Minibinder design against a Halobacteriales Endonuclease-3

The surface that the binder covered on Endonuclease-3 from Halobacteriales was a group of loops and the helices beside them, with exposed tryptophan, histidine and proline side chains near an acidic stretch. The binder, 77 residues long, met it with two helices and the loop that followed them. All structures and binding effects described here were predicted by computation, and none was measured.

Target sequence: MVRGTYTIVVNLPEPETLTVGSLGRQELPPGYYAYTGSAFGPGGFKRVDRHHELAVGERETRHWHIDYLLGDTAARIETVARSPEAEIECAVAREIAETAAVVVEGFGAADCDCPAHLHHHADRDELVAAARGAHDRHG

Starting binder sequence: NALRERLLRRLQRRIFRRIMQFFSQYLDDDEMMKVIDEFAEQNGGFMDEPMTEEELEKFQQMLEEAYEKKIKEEKKQ

Computed backbone of the complex, before any changes:
């Protein structure tokens, strides 16, 4: 099973209001979001497959912060960056934060001192380049 | 205080990872993900939030039960 770190870039075409567990009610501006996560769990990168299933409505369970963004909004996955064998989740998230903004404090960041592992940008190409660049430099 | 809470949270997350590593030797990825999904549903929380000692014990128990069920089903064949 291949394991590592990944970033998904998603498009949110309309503003959304979303309740995210203990983080509470959040208002999400439209645009592009980069979510950085760990695939070092037992399924490895199959976790990305589950993200795709949520985004297209093929999975009903909601147990992680990202599950609600993918399954309960109109978000669509644009691209995925992967770094096999690299434990770089926090490093990648911090680097993406140099280009993109935190709009939900604490999102996906339970094991890290980062403000969040979800970052927003209005420009698709800027955010994709930031995510790919972070994985290239750290991966 | 804030420092003590951060250290406890990191310890609890490390214990969670050790439990996952141990049971990955006995359960396949689909079986592990099924337990993870079920645990999150039963505890009303999010898997990417810190777990209490009680939650960690429950998670380990659910993994043990999944393994015991797997062994019983294999013996029926």
């Amino acid at each position: 099973m291949v394991r590592g770190t990944y970033t998904i870039v998603v498009n949110l075409p309309e503003p959304e209001t979303l309740t995210v567990g203990s983080l509470g009610r959040q208002e999400l501006p439209p645009g592009y979001y980069a979510y950085t996560g760990s695939a070092f769990g037992p399924g490895g990168f199959k976790r990305v497959d589950r993200h795709h299933e949520l985004a297209v409505g093929e999975r009903e369970t909601r147990h992680w912060h990202i599950d609600y963004l993918l399954g309960d909004t109109a978000a669509r996955i644009e691209t995925v960056a992967r770094s096999p064998e690299a434990e770089i989740e926090c490093a990648v998230a911090r680097e993406i934060a140099e280009t993109a903004a935190v709009v939900v404090e604490g999102f996906g960041a339970a094991d890290c001192d980062c403000p969040a592992h979800l970052h927003h940008h209005a420009d698709r190409d800027e955010l994709v380049a930031a995510a790919r660049g972070a994985h290239d430099r750290h991966g | 205080n804030a420092l003590r809470e951060r250290l406890l949270r990191r310890l609890q997350r490390r214990i969670f990872r050790r439990i996952m590593q141990f049971f990955s030797q006995y359960l396949d990825d689909d079986e592990m993900m099924k337990v993870i999904d079920e645990f999150a549903e039963q505890n009303g929380g999010f898997m990417d939030e810190p777990m209490t000692e009680e939650e960690l014990e429950k998670f380990q128990q659910m993994l043990e039960e999944a393994y015991e069920k797997k062994i019983k089903e294999e013996k029926k064949q």

Each round was compared with the working design, the best one found up to that point. Round 1 made the mutation Ile36Leu in the binder's second helix, where isoleucine lay against the target's Trp64. Predicted affinity fell, and the mutation was dropped. The variant could not be placed reliably on the target, so any effect of moving the side chain's branch point was hidden.

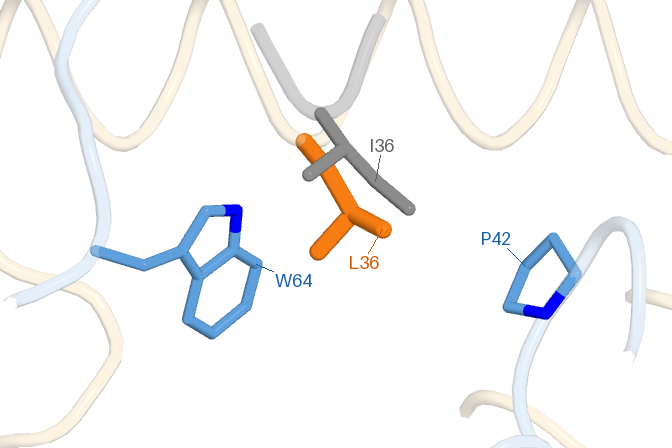
Ile36Leu near target Pro42 and Trp64, with the old side chain gray, the new one orange and target residues blue. Dashes in these pictures mark polar contacts in a single prediction; the description keeps to bonds found in a majority of the models.

Round 2 combined Arg6Pro, Arg17Met, Met33Glu and Asp48Ile. Arg6 had no lasting contact, Arg17 formed a salt bridge with target Asp111, Met33 touched target Arg50, and Asp48 sat against target Trp64 and His65, hydrogen bonding to the His65 backbone. The set was computed to be strongly unfavorable and was discarded. No dependable complex emerged. A proline inside a helix and the loss of polar contacts were both plausible causes.

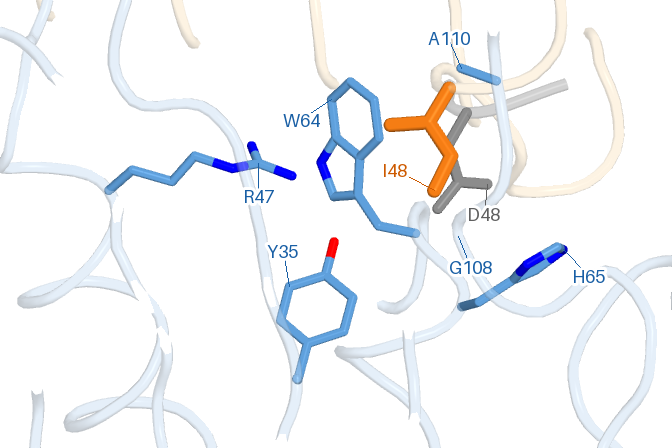
Asp48Ile with target Trp64, His65, Gly108 and Ala110.

Round 3 brought Arg6Lys, Arg17Asn, Asp29Asn and Glu41Asp. Besides the two arginines, this affected Asp29, which rested on target Pro42 and Gly43, and Glu41, which grazed target Thr61. Predicted affinity was lower, and none was kept. The binder's placement was again uncertain, and no single mutation could be blamed.

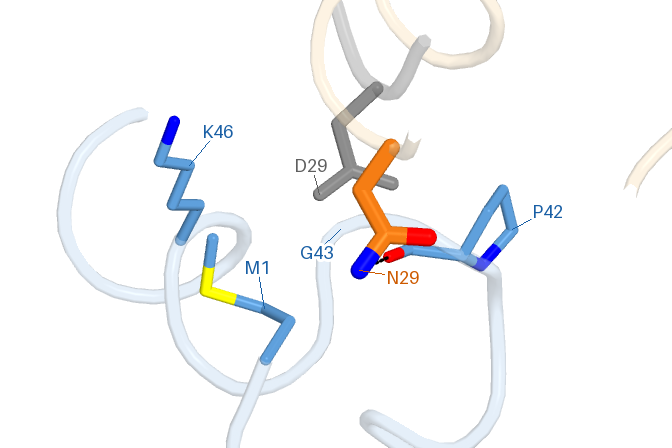
Asp29Asn beside target Pro42, Gly43 and Lys46.

In round 4, Phe46Leu changed a binder loop residue that touched target Val20, Gly21, His65 and Tyr68. Predicted affinity rose, and this became the working design. Leucine gave up Val20, kept the others and added His63, while binder Asp29 gained a hydrogen bond to the target's Gly43 backbone. A smaller, nonplanar side chain probably fitted among the target's rings more easily.

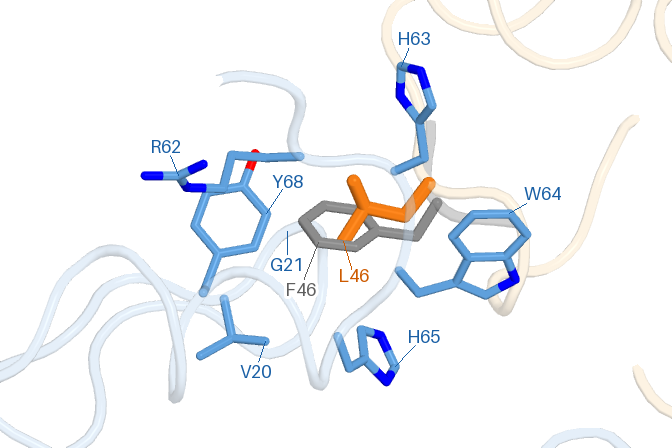
Phe46Leu among target Val20, Gly21, His63, His65 and Tyr68.

Round 5 tried Arg13Leu, Arg17Lys, Leu46Ala and Met47Phe together. Arg13 touched target Ala110, Arg17 paired with target Glu87 and Asp111, and Leu46 held its new site. Met47 lay along target His63 and Trp64, with a backbone-to-backbone hydrogen bond to His63. Predicted affinity decreased, so the set was left behind. Leu13 and Phe47 preserved their predecessors' contacts, but Lys17 only brushed target Glu89 and Asp111, and Ala46 reached just Trp64 and His65. Either loss might have contributed.

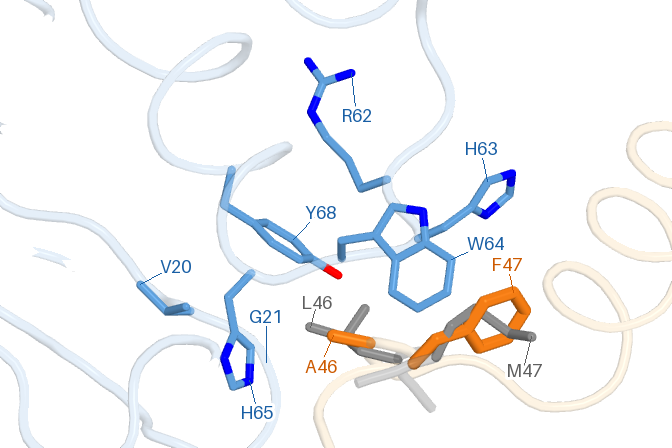
Leu46Ala and Met47Phe with target Gly21, His63, Trp64, His65 and Tyr68.

Round 6 tested Asp48Glu, at the loop aspartate that touched target Trp64 and hydrogen bonded to His65. It was computed to be unfavorable and was not retained. Glutamate kept the bond to the His65 backbone and reached target Ala110, but its other hydrogen bond to His65 disappeared, as did one from neighboring binder Glu49. The extra methylene seemed to disturb a closely spaced polar network even though the charge was unchanged.

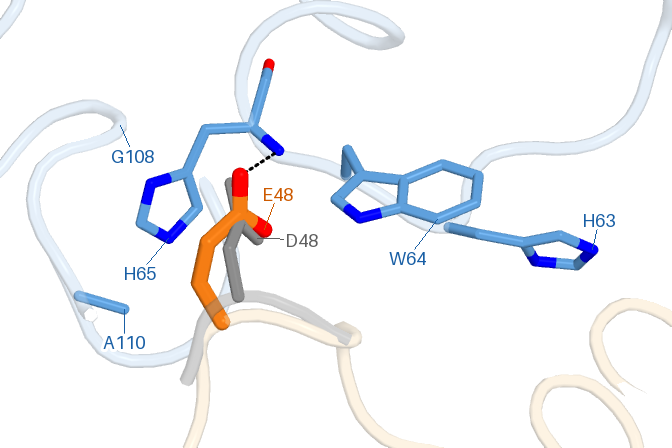
Asp48Glu next to target Trp64, His65 and Ala110.

Round 7 introduced Gln21Arg in the first helix, where glutamine had no persistent partner on the target. Predicted affinity increased, and Arg21 joined the working design. The arginine showed no persistent contact in this model either, so the contacts did not explain the gain, although attraction to nearby target Glu87 was a possibility.

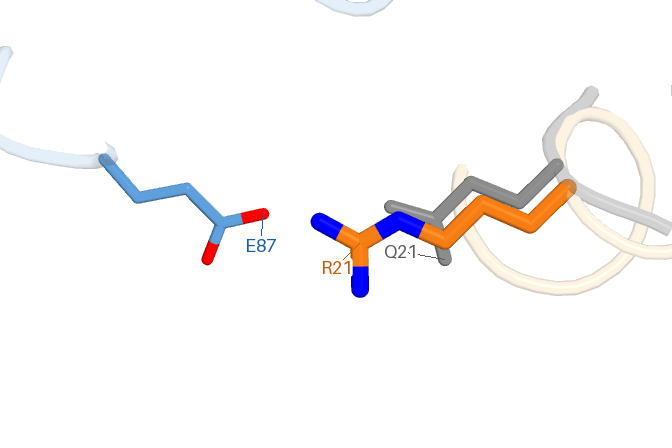
Gln21Arg and target Glu87.

The mutation in round 8 was Met47Glu, at the loop residue lying along target His63 and Trp64. Predicted affinity fell sharply, and methionine stayed. The variant had no trustworthy bound position. Glutamate could in principle make the same backbone hydrogen bond, so the likelier problem was a charge where a nonpolar side chain had covered the target's rings.

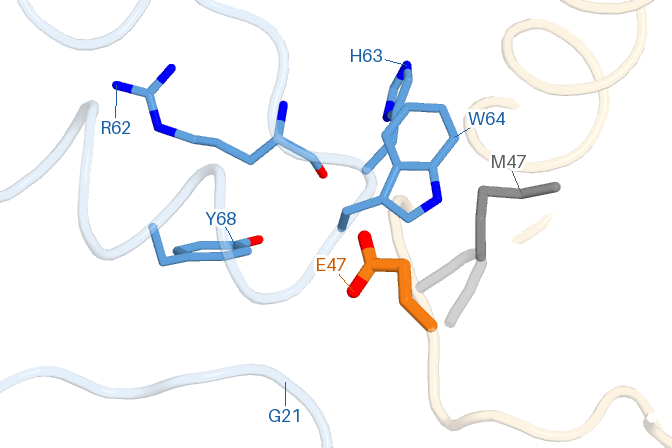
Met47Glu, overlaid on the earlier design's pose, with target His63, Trp64 and Tyr68.

Round 9 took Arg17Lys alone, replacing the first-helix arginine that bridged to target Asp111. Predicted affinity was about the same, and arginine was retained. Lysine made only glancing contact with Asp111, suggesting that this salt bridge contributed little.

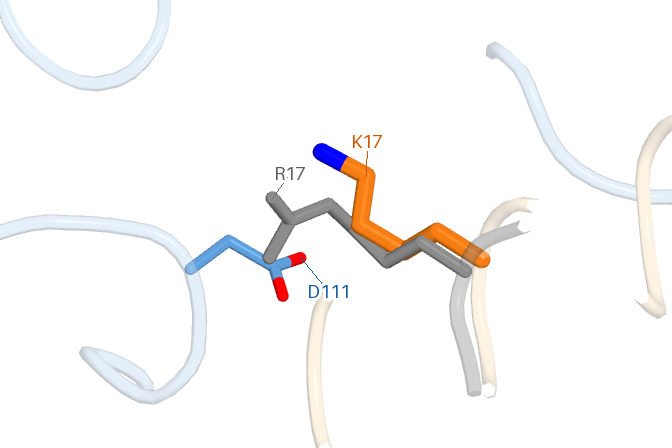
Arg17Lys facing target Asp111.

Round 10 isolated Leu46Ala, where leucine touched target Gly21, His63, His65 and Tyr68. Predicted affinity was lower, and leucine remained. Alanine met only Trp64, and binder Glu49 lost touch with target Gly21. Taken with round 4, this suggested a site that a methyl group underfilled and a phenyl ring fitted less well than leucine. It could also account for some of the decline in round 5.

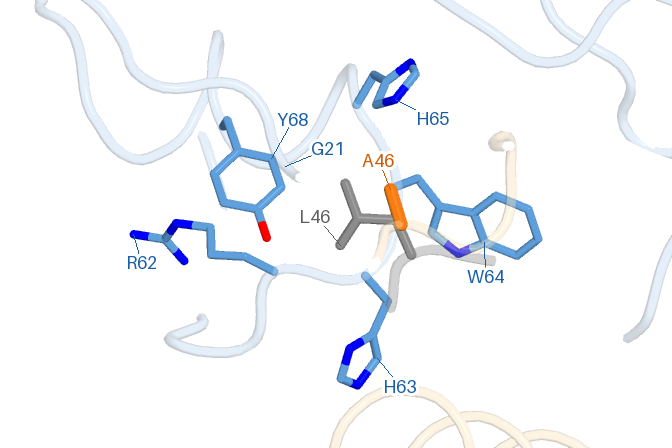
Leu46Ala among target Gly21, His63, Trp64, His65 and Tyr68.

Round 11 made Glu49Phe in the binder loop. The glutamate lay against target Gly21, Ser22 and His65, hydrogen bonding to His65 and to both the side chain and backbone of Ser22. The mutation was computed to be highly unfavorable and was set aside. No reliable arrangement was found for the complex, probably because a bulky phenyl ring could supply none of those bonds.

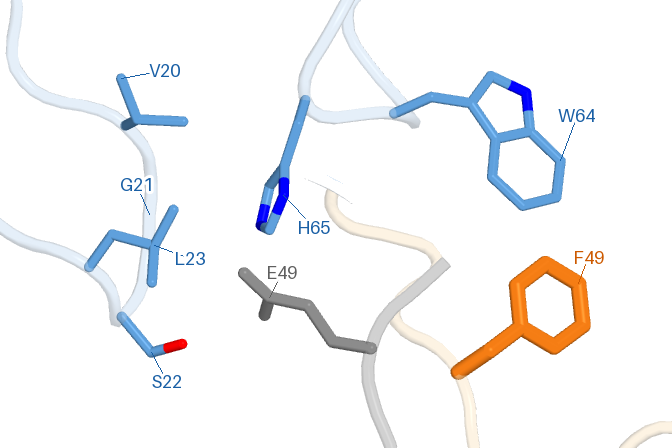
Glu49Phe with target Gly21, Ser22 and His65.

In round 12, Asp29Glu lengthened a second-helix residue that touched target Pro42, hydrogen bonded to the Gly43 backbone and formed a salt bridge with target Arg3. Predicted affinity was higher, and the mutation was carried forward. Glutamate lay against Gly43 and Lys46 of the target, without the former polar bonds. Elsewhere, binder Ser24 met target Pro42 as Met20 and Met33 left it, and binder Ile36 reached target His63. The gain may have come from this resettling of the helices, since no new bond accounted for it.

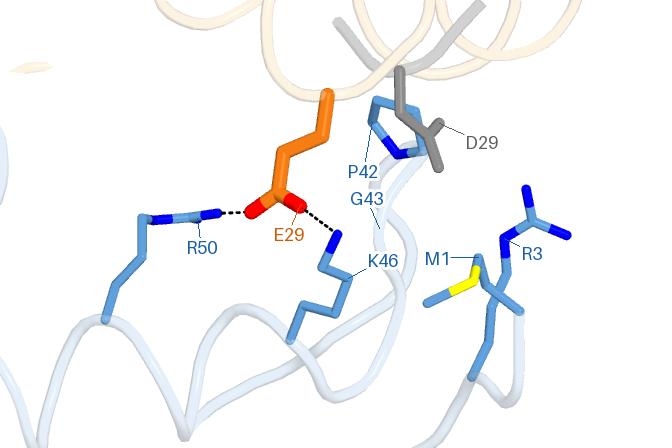
Asp29Glu near target Arg3, Pro42, Gly43 and Lys46.

Round 13 tried Arg21Lys, at an arginine that by then formed a salt bridge with target Glu87. Predicted affinity hardly changed, and the working design kept arginine. Lysine had no stable contact, which hinted that positive charge in the area mattered more than a particular ion pair.

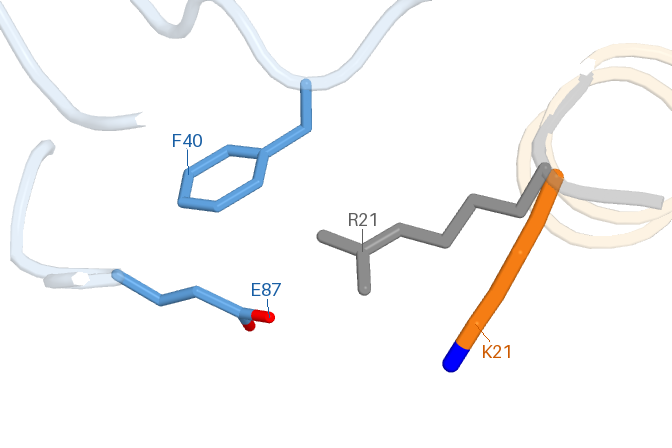
Arg21Lys with target Phe40 and Glu87.

Round 14 tested Arg13Met in the first helix, where arginine touched target Ala110 and paired with Asp111. The mutation was computed to be roughly neutral and was not adopted. Methionine lay against both residues, while binder Arg10 reached target Asp111 and binder Arg17 paired with target Glu89. A flexible chain apparently sufficed, perhaps because neighboring arginines compensated for the missing charge.

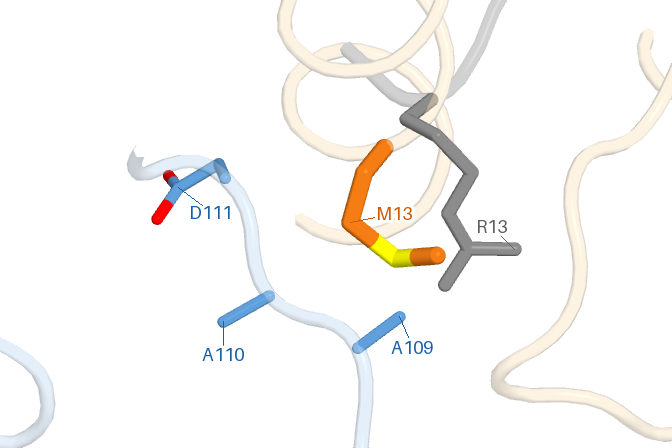
Arg13Met beside target Ala109, Ala110 and Asp111.

Round 15 made Asp48Val, at the aspartate that touched target Trp64 and bonded to the His65 backbone. Predicted affinity decreased steeply, and the variant was rejected. Its position on the target was unresolved. Valine has no side-chain hydrogen bond acceptor, and its branching close to the backbone may also have strained the loop.

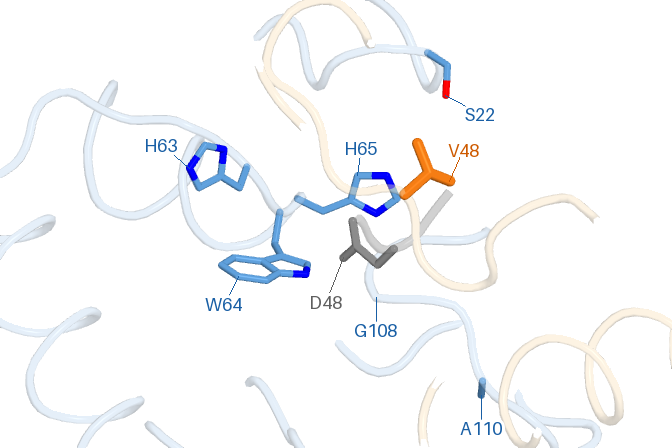
Asp48Val with target Trp64, His65, Gly108 and Ala110.

Round 16 put Asp48Ile at the same Trp64 and His65 contact, without its companions from round 2. Predicted affinity was far lower, and aspartate stayed. Once more no credible complex formed in the model, so this mutation could alone have explained round 2. The glutamate, valine and isoleucine results together pointed to a need for both polarity and short reach.

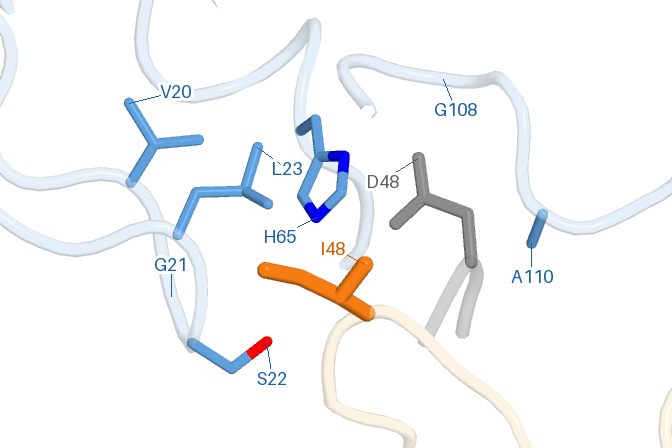
Asp48Ile, overlaid on the earlier design's pose, with target Ser22, His65, Gly108 and Ala110.

In round 17, Arg17Ser shortened a side chain that then rested against target Asp111. Predicted affinity stayed about level, and the mutation was not taken up. Serine had no regular contact, and binder Arg13 lost its salt bridge to Asp111. As with lysine, the result suggested that position 17 bore little of the load in that design.

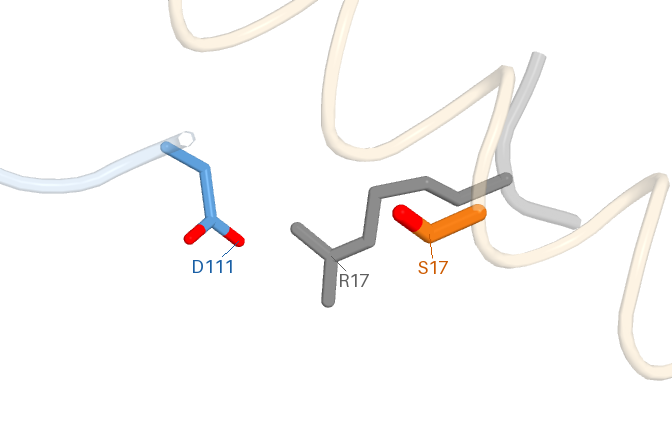
Arg17Ser and target Asp111.

Round 18 combined Met20Glu and Ser24Ala in the first helix with Met32Phe and Ile36Leu in the second. Met20 had no consistent contact, Ser24 and Met32 touched target Pro42, and Ile36 touched target His63 and Trp64. Predicted affinity rose, and all four entered the working design. Glu20 reached target Gly41, Ala24 covered Gly41 and Pro42, Phe32 lay on Pro42, and Leu36 kept isoleucine's partners. Binder Arg17 also gained a hydrogen bond to target Ser38 and a salt bridge to Glu89.

Alanine and an aromatic ring plausibly suited the nonpolar proline, but no mutation could be credited individually. Ile36Leu had been computed to be unfavorable alone in round 1, so either its surroundings now suited it or the other mutations outweighed its cost.

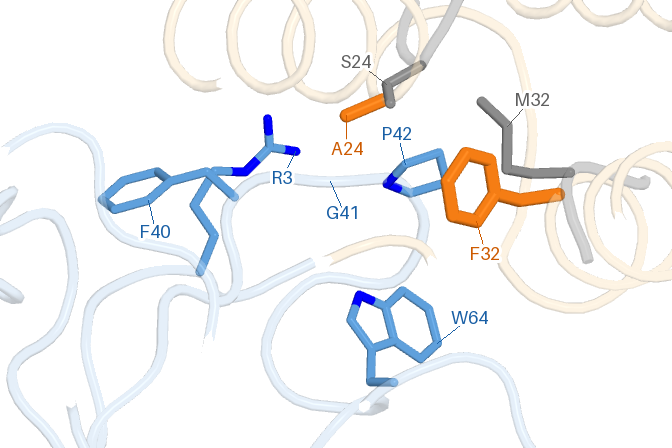
Ser24Ala and Met32Phe around target Gly41 and Pro42.

Round 19 made Arg13Phe, where arginine lay against target Asp111. Predicted affinity fell by a wide margin, and arginine was kept. Phenylalanine touched target Ala110 instead. Despite some new contacts elsewhere, binder Arg17 lost its bond to target Ser38, and binder Leu46 lost target His63 and His65. Since methionine had been tolerated earlier, the rigid ring was a likelier cause than the missing charge, perhaps shifting the binder enough to unseat its loop.

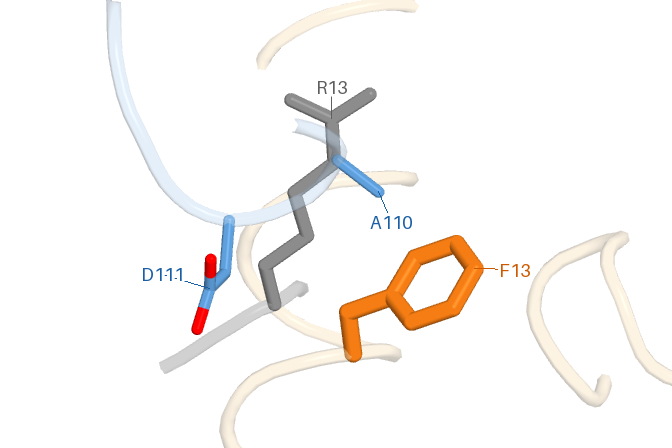
Arg13Phe with target Ala110 and Asp111.

The best design overall came from round 18 and carried Met20Glu, Gln21Arg, Ser24Ala, Asp29Glu, Met32Phe, Ile36Leu and Phe46Leu. Its predicted affinity was far higher than that of the starting binder, and its interface was modelled with confidence.

Final binder sequence: NALRERLLRRLQRRIFRRIERFFAQYLDEDEFMKVLDEFAEQNGGLMDEPMTEEELEKFQQMLEEAYEKKIKEEKKQ

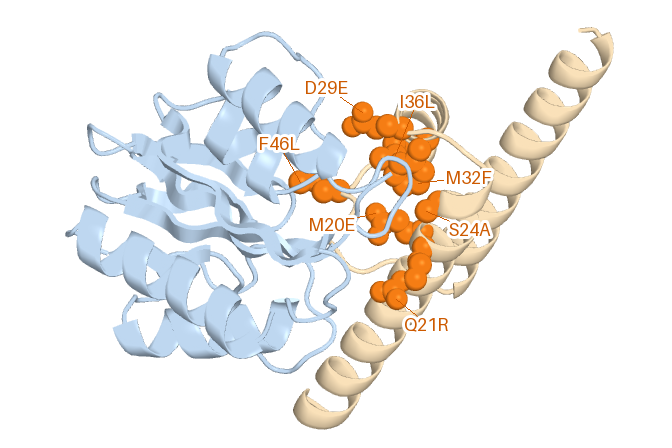
The whole final complex, with the target pale blue, the binder pale orange and side chains that differ from the start as orange spheres.

The predictions placed the greatest demands on binder loop positions 46 to 49, set against target Gly21, Ser22, His63 to His65 and Tyr68. They favored a medium-sized aliphatic residue, leucine, at 46 and methionine over an acid at 47. They also favored a short aspartate at 48 and glutamate at 49, for hydrogen bonds to His65 and Ser22. On the helices, they favored glutamate at 29 near target Lys46 and, as a group, Glu20, Ala24 and Phe32 around target Gly41 and Pro42 with Leu36 on His63 and Trp64.

Toward the target's acidic Glu87, Glu89, Asp111 and Asp113, the preferred design presented a row of arginines. A positive residue was favored at 21, while individual salt bridges from 13 and 17 appeared dispensable when tested. The predictions argued against an aromatic ring at 13 or 49, alanine or phenylalanine at 46, an acid at 47, and a longer or branched nonpolar side chain at 48.